Biochemist: The target is a Hyphomicrobiales protein containing a microcin J25-processing protein McjB C-terminal domain.

Its sequence is: MLDKLLATGVPEEWRHGRCYPMASALSDLLSLPVVTLTVSTRSDHSPTGWREHVVHAWVRSPDGEGFDAGGFFDESGVQTTFLANTGTIWRNARVIEHADSAALFSHLVECFPEAMDPTHRLHFDILCQQASEVAQEHLVHLAMPALTPA

The starting minibinder, 92 residues long, is: SIKIKNAKLISSEPVVEGGKDYVVFKFEFHDEDDPDPNVILSQAIKILPAEVNSEDDVDRILKSRGLTSVDPDEMRNIVKQVFAVILSVKAQ

Modelled complex:
Amino acid sequence: MLDKLLATGVPEEWRHGRCYPMASALSDLLSLPVVTLTVSTRSDHSPTGWREHVVHAWVRSPDGEGFDAGGFFDESGVQTTFLANTGTIWRNARVIEHADSAALFSHLVECFPEAMDPTHRLHFDILCQQASEVAQEHLVHLAMPALTPA
Amino acid sequence: SIKIKNAKLISSEPVVEGGKDYVVFKFEFHDEDDPDPNVILSQAIKILPAEVNSEDDVDRILKSRGLTSVDPDEMRNIVKQVFAVILSVKAQ
């Protein structure tokens, strides 16, 4: 099956299920901070009934715009864009800036402790390398005007 | 399994996704069983206006996504508000 493509030419998965490796790769390539939309969601398997979840991850341009696999977007609409599909009940929605890809990974470990597992870490690193190749081909040139220092 | 009370429609926003014109409705509410009155819960529900022909369709959609208020008057009010937005969108 062919994957659906975003307007940037990037497969949709890099904006959804693979957005964390893409944000990590973009941060490294463009020297931009990573931003996450992080919520607490209802979980019947959690001792508290709640678990932390990173809904989306992107990089932030010097002008304050979000940038992900789909290109630039206005961060004010991020909850509407990314939470509507889940039907999940959430609380404590936060937009959090992380200095770089290492800070993003530390946040991911806080939200998903299984990320410490060496198998998951290896898979994440492979996806980050793939994301870097995709970003260099389809995304970096779109961001070049936004990289000019104010 | 959350007992929803004090449910309110907070916003509605058109969204185009996959070539389809949806409206995203954001709701805020409280868990009746949570003693902390400051904890506000949220849910966003995406509705395709073409699939809605009555308030009963709205009620069914919201309930299927787990948005059922313990107060039936509150539930009816939310259903009417959502349906009014849907009618407005369809009139264009």

What is the site like?

Structural biologist: It runs from a target helix bearing Q79, T80 and L83, through a loop with A84, N85, G87, T88 and I89, to strand residues W90, R91, R42 and W50. All structures and outcomes here are computed predictions, not assay measurements. Each candidate is compared with its parent, the best design so far.

Biochemist: What would you anticipate for binding from F29W in the binder?

Structural biologist: A predicted decline. Either ring, on binder strand 2, rests against target I89, but with tryptophan the binder's Q43 loses its own contact with I89. The larger ring may crowd that spot. The parent stays.

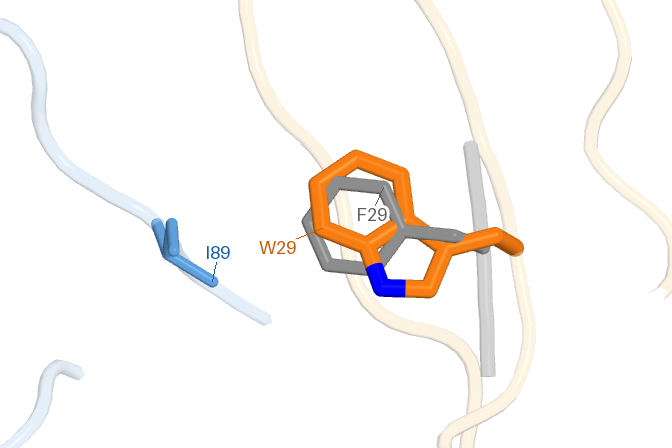
F29W beside target I89, with the old side chain gray, the new one orange and the target blue. The close-ups each come from a single predicted structure, whose polar contacts are dashed; the discussion ignores those that don't recur across predictions.

Biochemist: Should E17T/I40L bind worse than the parent?

Structural biologist: No, it is predicted to bind about the same, so the parent stays. Threonine on binder strand 1 loses glutamate's hydrogen bond to target N85, while loop position 40 only grazes target W90 and R91 with either side chain.

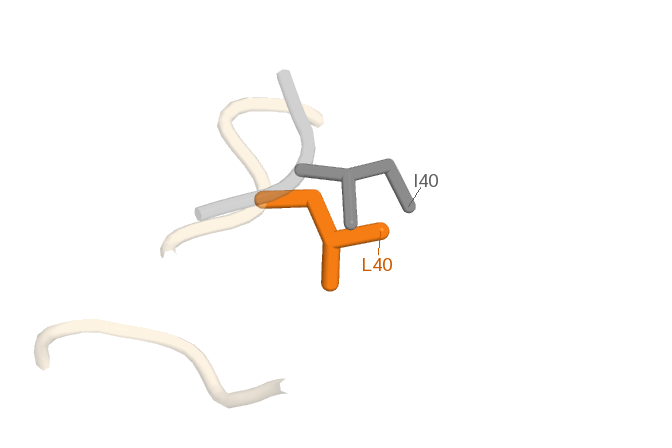
I40L, with no target residue close enough to draw.

Biochemist: Good or bad for binding: Q43D/K46R?

Structural biologist: Neither, by prediction. On binder strand 3, aspartate gives up glutamine's contact with target I89, while R46 lies against target N85 with a backbone hydrogen bond. Binder A44 and R65 also gain hydrogen bonds to N85, but binder I2 leaves target R42. Gains and losses may cancel, and neither mutation is kept.

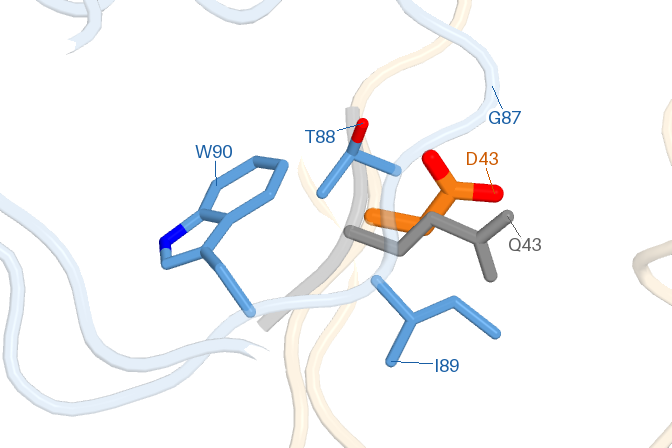
Q43D with target G87, T88, I89 and W90.

Biochemist: Does E17A/R65K make a weaker binder?

Structural biologist: Not weaker, just equivalent in the predictions, and it isn't carried forward. Position 17 again loses its hydrogen bond to target N85, suggesting that bond is dispensable. On binder helix 1, arginine brushes target G87, whereas lysine makes no lasting contact.

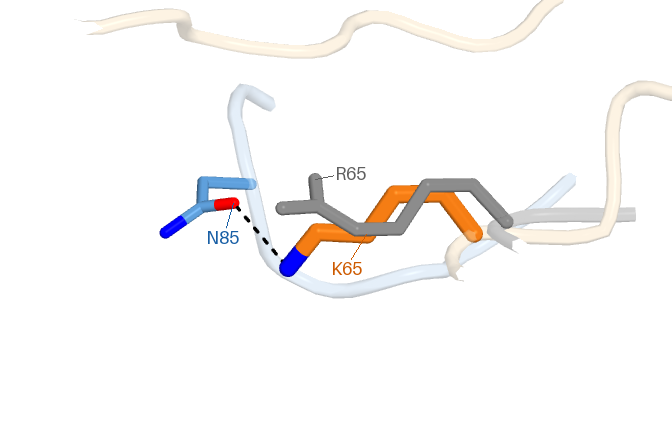
R65K with target N85.

Biochemist: Might Q43Y/K46T bind more poorly?

Structural biologist: No, similar binding is expected. Tyrosine spreads across target G87, T88 and I89, and T46 hydrogen-bonds to target N85, as binder A44 and R65 now do. Binder V39 also meets target R91. However, binder E13 loses target T80, and binder V24 loses target A84. The interface seems to shift without improving, and the parent stays.

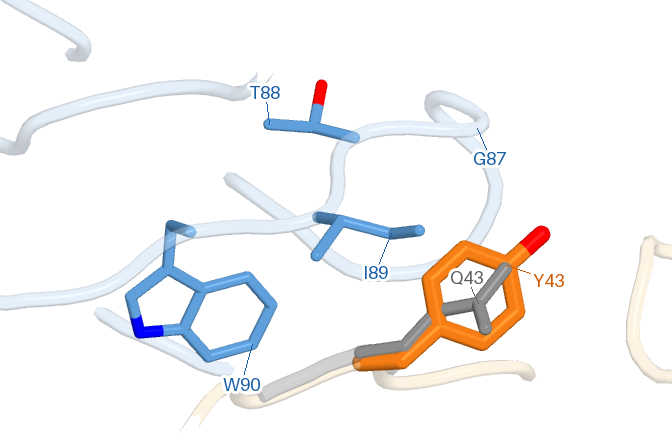
Q43Y with target G87, T88, I89 and W90.

Biochemist: Does binding get worse or better with I10K/R65A?

Structural biologist: Better, the predictions say, and this becomes the parent. The contacts don't explain it. Position 10, on binder strand 1, has no stable target contact either way, A65 loses arginine's faint touch on target G87, and binder L41 loses target R91. Neither mutation can be credited alone.

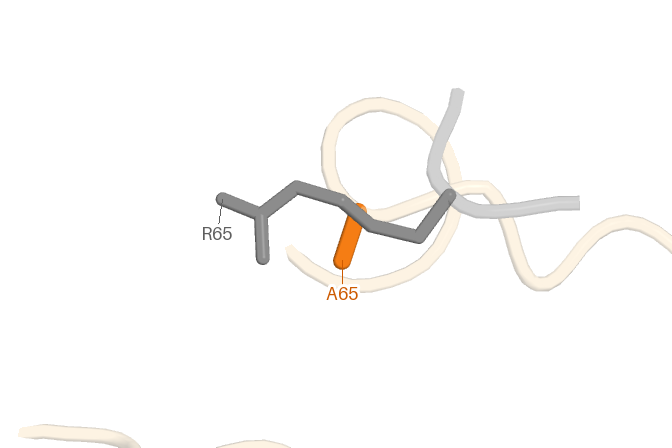
R65A, with no target residue close enough to draw.

Biochemist: What outcome would you anticipate from A44I?

Structural biologist: A predicted improvement. Alanine on binder strand 3 already touches target A84 and W90. Isoleucine keeps both, reaches Q79 and adds a main-chain hydrogen bond with N85. Binder K46 also meets target A84, although binder V24 leaves it and binder E13 leaves target T80. The larger hydrophobic side chain probably fills the space between the target's helix and W90 better. A44I joins the parent.

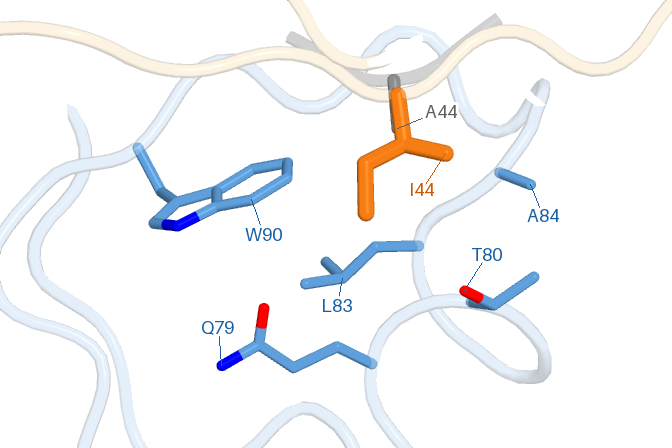
A44I with target Q79, T80, L83, A84 and W90.

Biochemist: Should S12A/I44A bind worse than this parent?

Structural biologist: Yes, it is predicted to be worse, so I44 stays. Position 12, on binder strand 1, makes no lasting target contact. A44 loses target Q79 and binder K46 loses target A84, while the binder's E13 and V24 contacts return. The main-chain bond with target N85 survives, which suggests that isoleucine's advantage lies in its side chain.

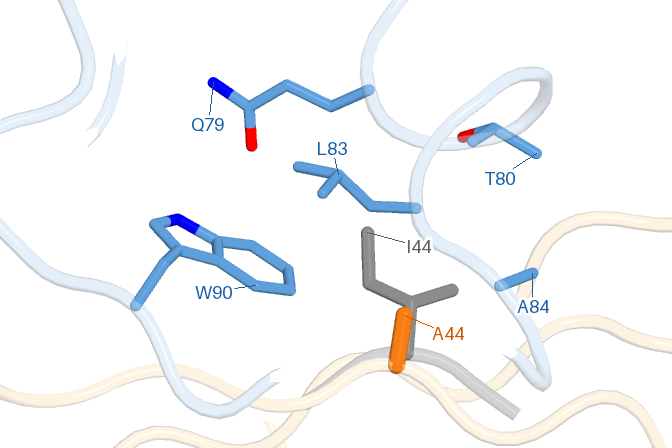
I44A with target Q79, T80, L83, A84 and W90.

Biochemist: Is V39N good or bad for binding?

Structural biologist: Neither, as modelled. This binder loop residue trades a nonpolar contact with target W50 for a glancing one with R91. Binder D34 switches its salt bridge from target R42 to R91, binder A65 meets target N85, and binder I2 leaves target I89. The loop appears adaptable, but the mutation isn't kept.

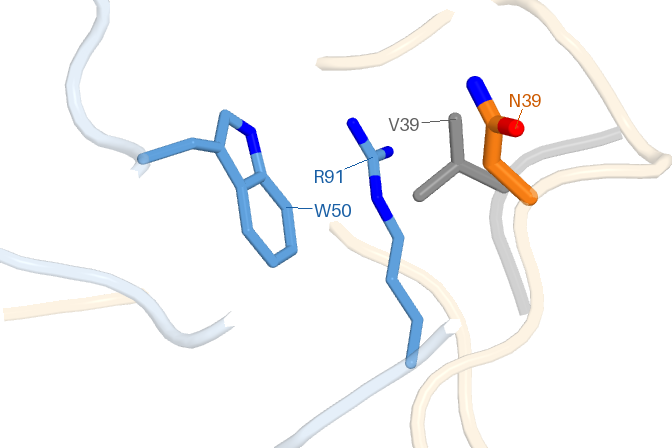
V39N with target W50 and R91.

Biochemist: Does K26T/F29W weaken the binder?

Structural biologist: Yes, it is predicted to be far weaker, and is dropped. Both mutations are on binder strand 2. W29 still touches target I89, and binder Q43 again loses that contact. Position 26 has no stable target contact before or after, so the contacts don't explain why this decline exceeds that of F29W in the earlier parent.

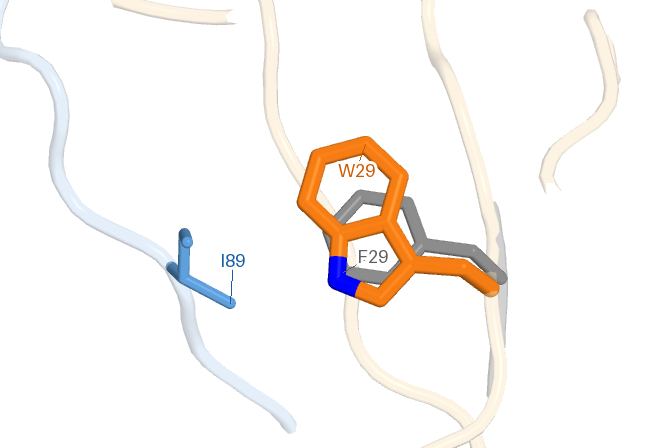
F29W with target I89.

Biochemist: Might L41Y be expected to bind more poorly?

Structural biologist: Yes, far poorer binding is expected. Leucine on binder strand 3 nestles against target W50 and I89. Tyrosine keeps those and reaches target R42, but binder Q43 loses I89. I infer that a long, rigid ring fits badly here despite touching more of the target. L41 stays.

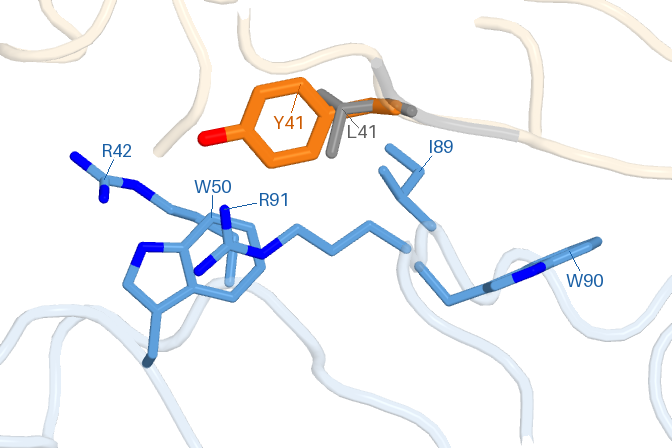
L41Y with target R42, W50, I89, W90 and R91.

Biochemist: Is binding worse or better with K46Y?

Structural biologist: Worse, by prediction, so K46 stays. Tyrosine preserves the contact with target A84 and the backbone hydrogen bond to N85, and also leans on N85. No lost contact explains the decline, though a flexible or smaller side chain may suit this spot better than a ring.

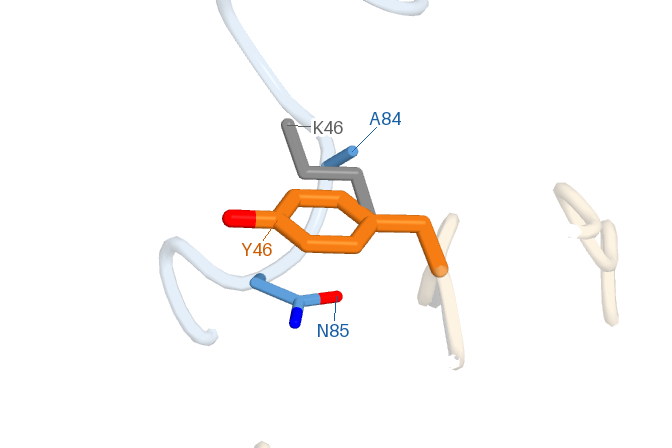
K46Y with target A84 and N85.

Biochemist: What would you anticipate with S42V/K46S?

Structural biologist: A large predicted decline, so both are dropped. On binder strand 3, valine keeps serine's contact and main-chain hydrogen bond with target W90. S46 retains the backbone bond to target N85 but loses A84, and binder V39 loses target W50. Reduced packing may contribute, but the effects of the two mutations can't be separated.

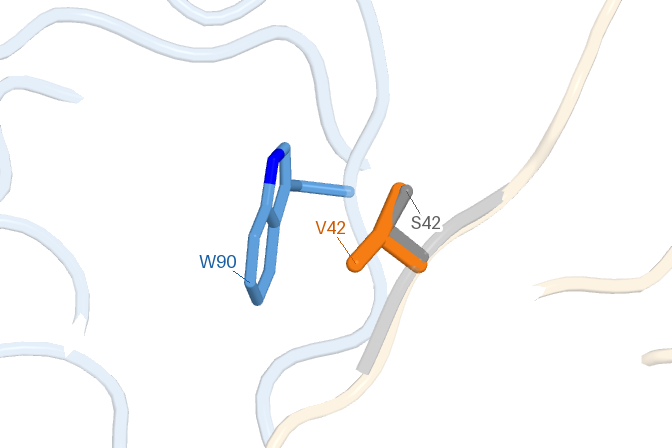
S42V with target W90.

Biochemist: Should S42R bind worse than the parent?

Structural biologist: No, it is predicted to bind better, and becomes the new parent. The binder's new R42 preserves the contact and main-chain pairing with target W90 and adds a hydrogen bond to the backbone of target R91. Binder L41 also regains R91. Arginine's length probably lets it lie along the tryptophan and donate a bond beyond serine's reach.

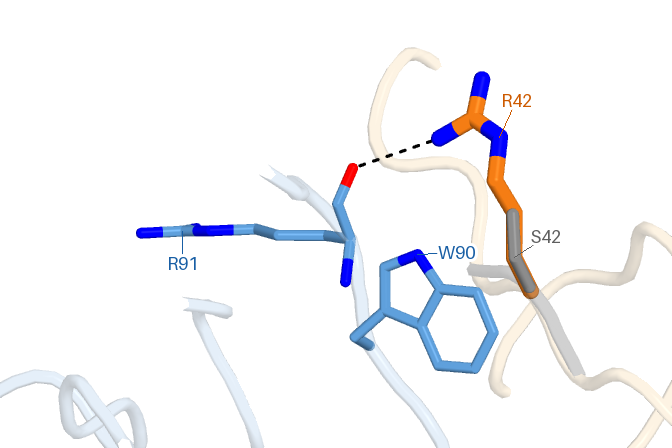
S42R with target W90 and R91.

Biochemist: Good or bad for binding: Q43K?

Structural biologist: Very bad, in the predictions, so Q43 stays. Lysine still lies against target I89 and even adds a hydrogen bond to the backbone of G87, so the contacts don't account for it. Positive charge may be unwelcome here, since aspartate and tyrosine are tolerated, though each in a double mutant of an earlier parent.

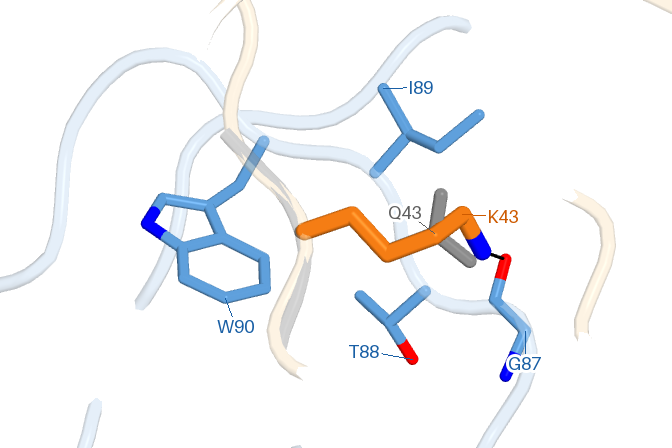
Q43K with target G87, T88, I89 and W90.

Biochemist: Does I2F/P14A make the binder weaker?

Structural biologist: Yes, weaker as computed, and the parent stays. In the binder's N-terminal loop, phenylalanine touches target R42 and I89 just as isoleucine does. Position 14, on binder strand 1, makes no lasting target contact either way. This pair alone can't tell us which mutation is responsible.

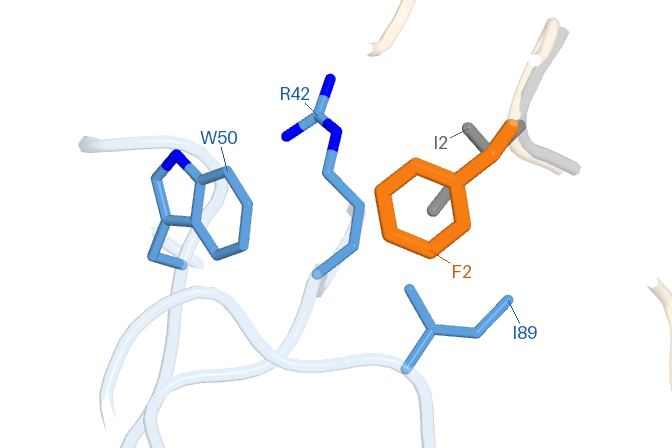
I2F with target R42, W50 and I89.

Biochemist: Might I2F alone bind more poorly?

Structural biologist: Yes, poorer binding is expected, so the decline doesn't require P14A. The target partners remain R42 and I89, which leaves shape as a plausible cause: branched isoleucine may fit them better than a flat ring. I2 stays.

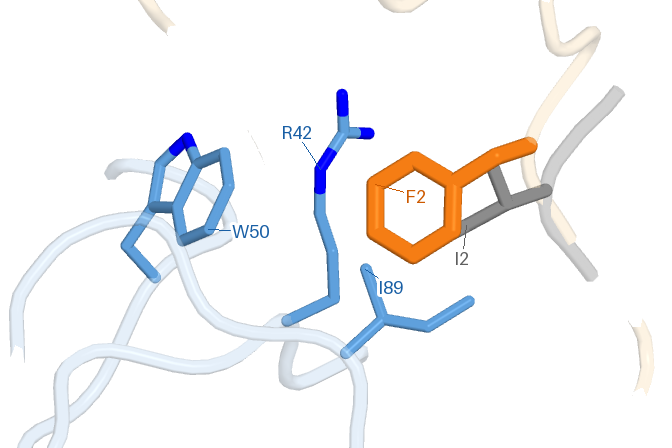
I2F with target R42, W50 and I89.

Biochemist: Does binding get worse or better with L41A?

Structural biologist: Worse, by prediction. Leucine sits against target W50, I89 and R91, whereas alanine only skims W50, I89 and W90. Binder R42 also loses its bond to target R91. New contacts, from binder I4 to target I89 and binder A65 to target N85 and G87, apparently don't compensate. Together with L41Y, this suggests the position needs a medium-sized hydrophobic side chain, and L41 stays.

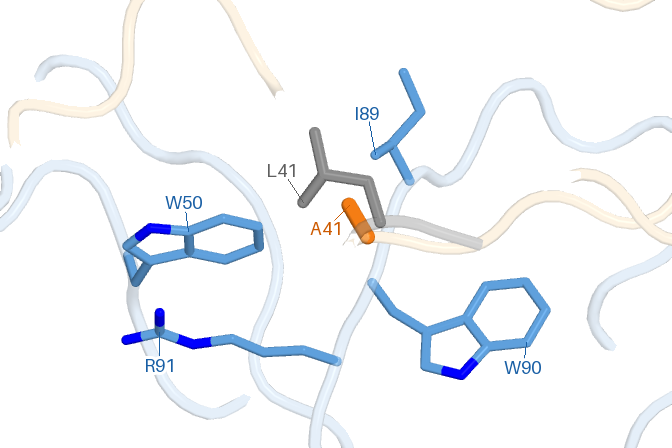
L41A with target W50, I89, W90 and R91.

Biochemist: Which design is best overall?

Structural biologist: The one carrying I10K/S42R/A44I/R65A. It is predicted to bind far better than the start, with a confidently modelled interface.

Its sequence is: SIKIKNAKLKSSEPVVEGGKDYVVFKFEFHDEDDPDPNVILRQIIKILPAEVNSEDDVDRILKSAGLTSVDPDEMRNIVKQVFAVILSVKAQ

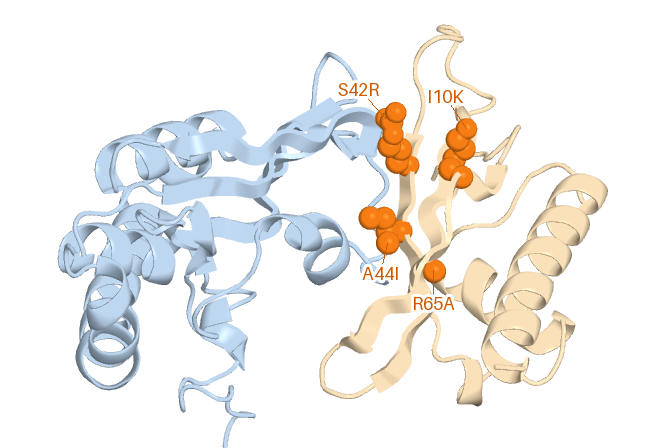
The whole final complex, with the target pale blue, the binder pale orange and side chains that differ from the start as orange spheres.

Biochemist: What does this target want from a binder?

Structural biologist: The predictions favor an interface built on binder strand 3, whose main chain pairs with target W90 at position 42 and target N85 at position 44. Along it, they favor leucine at 41 against target W50, I89 and R91, arginine at 42 reaching the target's R91 backbone, and isoleucine at 44 against target Q79, A84 and W90. Neutral glutamine suits 43 beside target I89, and flexible lysine suits 46 beside target A84.

Around that strand, binder I2 and F29 give target I89 hydrophobic cover. Binder D31 and D34 form salt bridges with target R42, although no candidate tests them. Binder positions 17, 39 and 40 appear tolerant, and K10 and A65 are favored as a pair, for unclear reasons.

The predictions argue against aromatic rings at binder positions 2, 41 and 46, tryptophan at 29, alanine at 41 or 44, lysine at 43, and the S42V/K46S combination. They favor side chains that fit the space available, and an added contact alone is no guarantee of better predicted binding.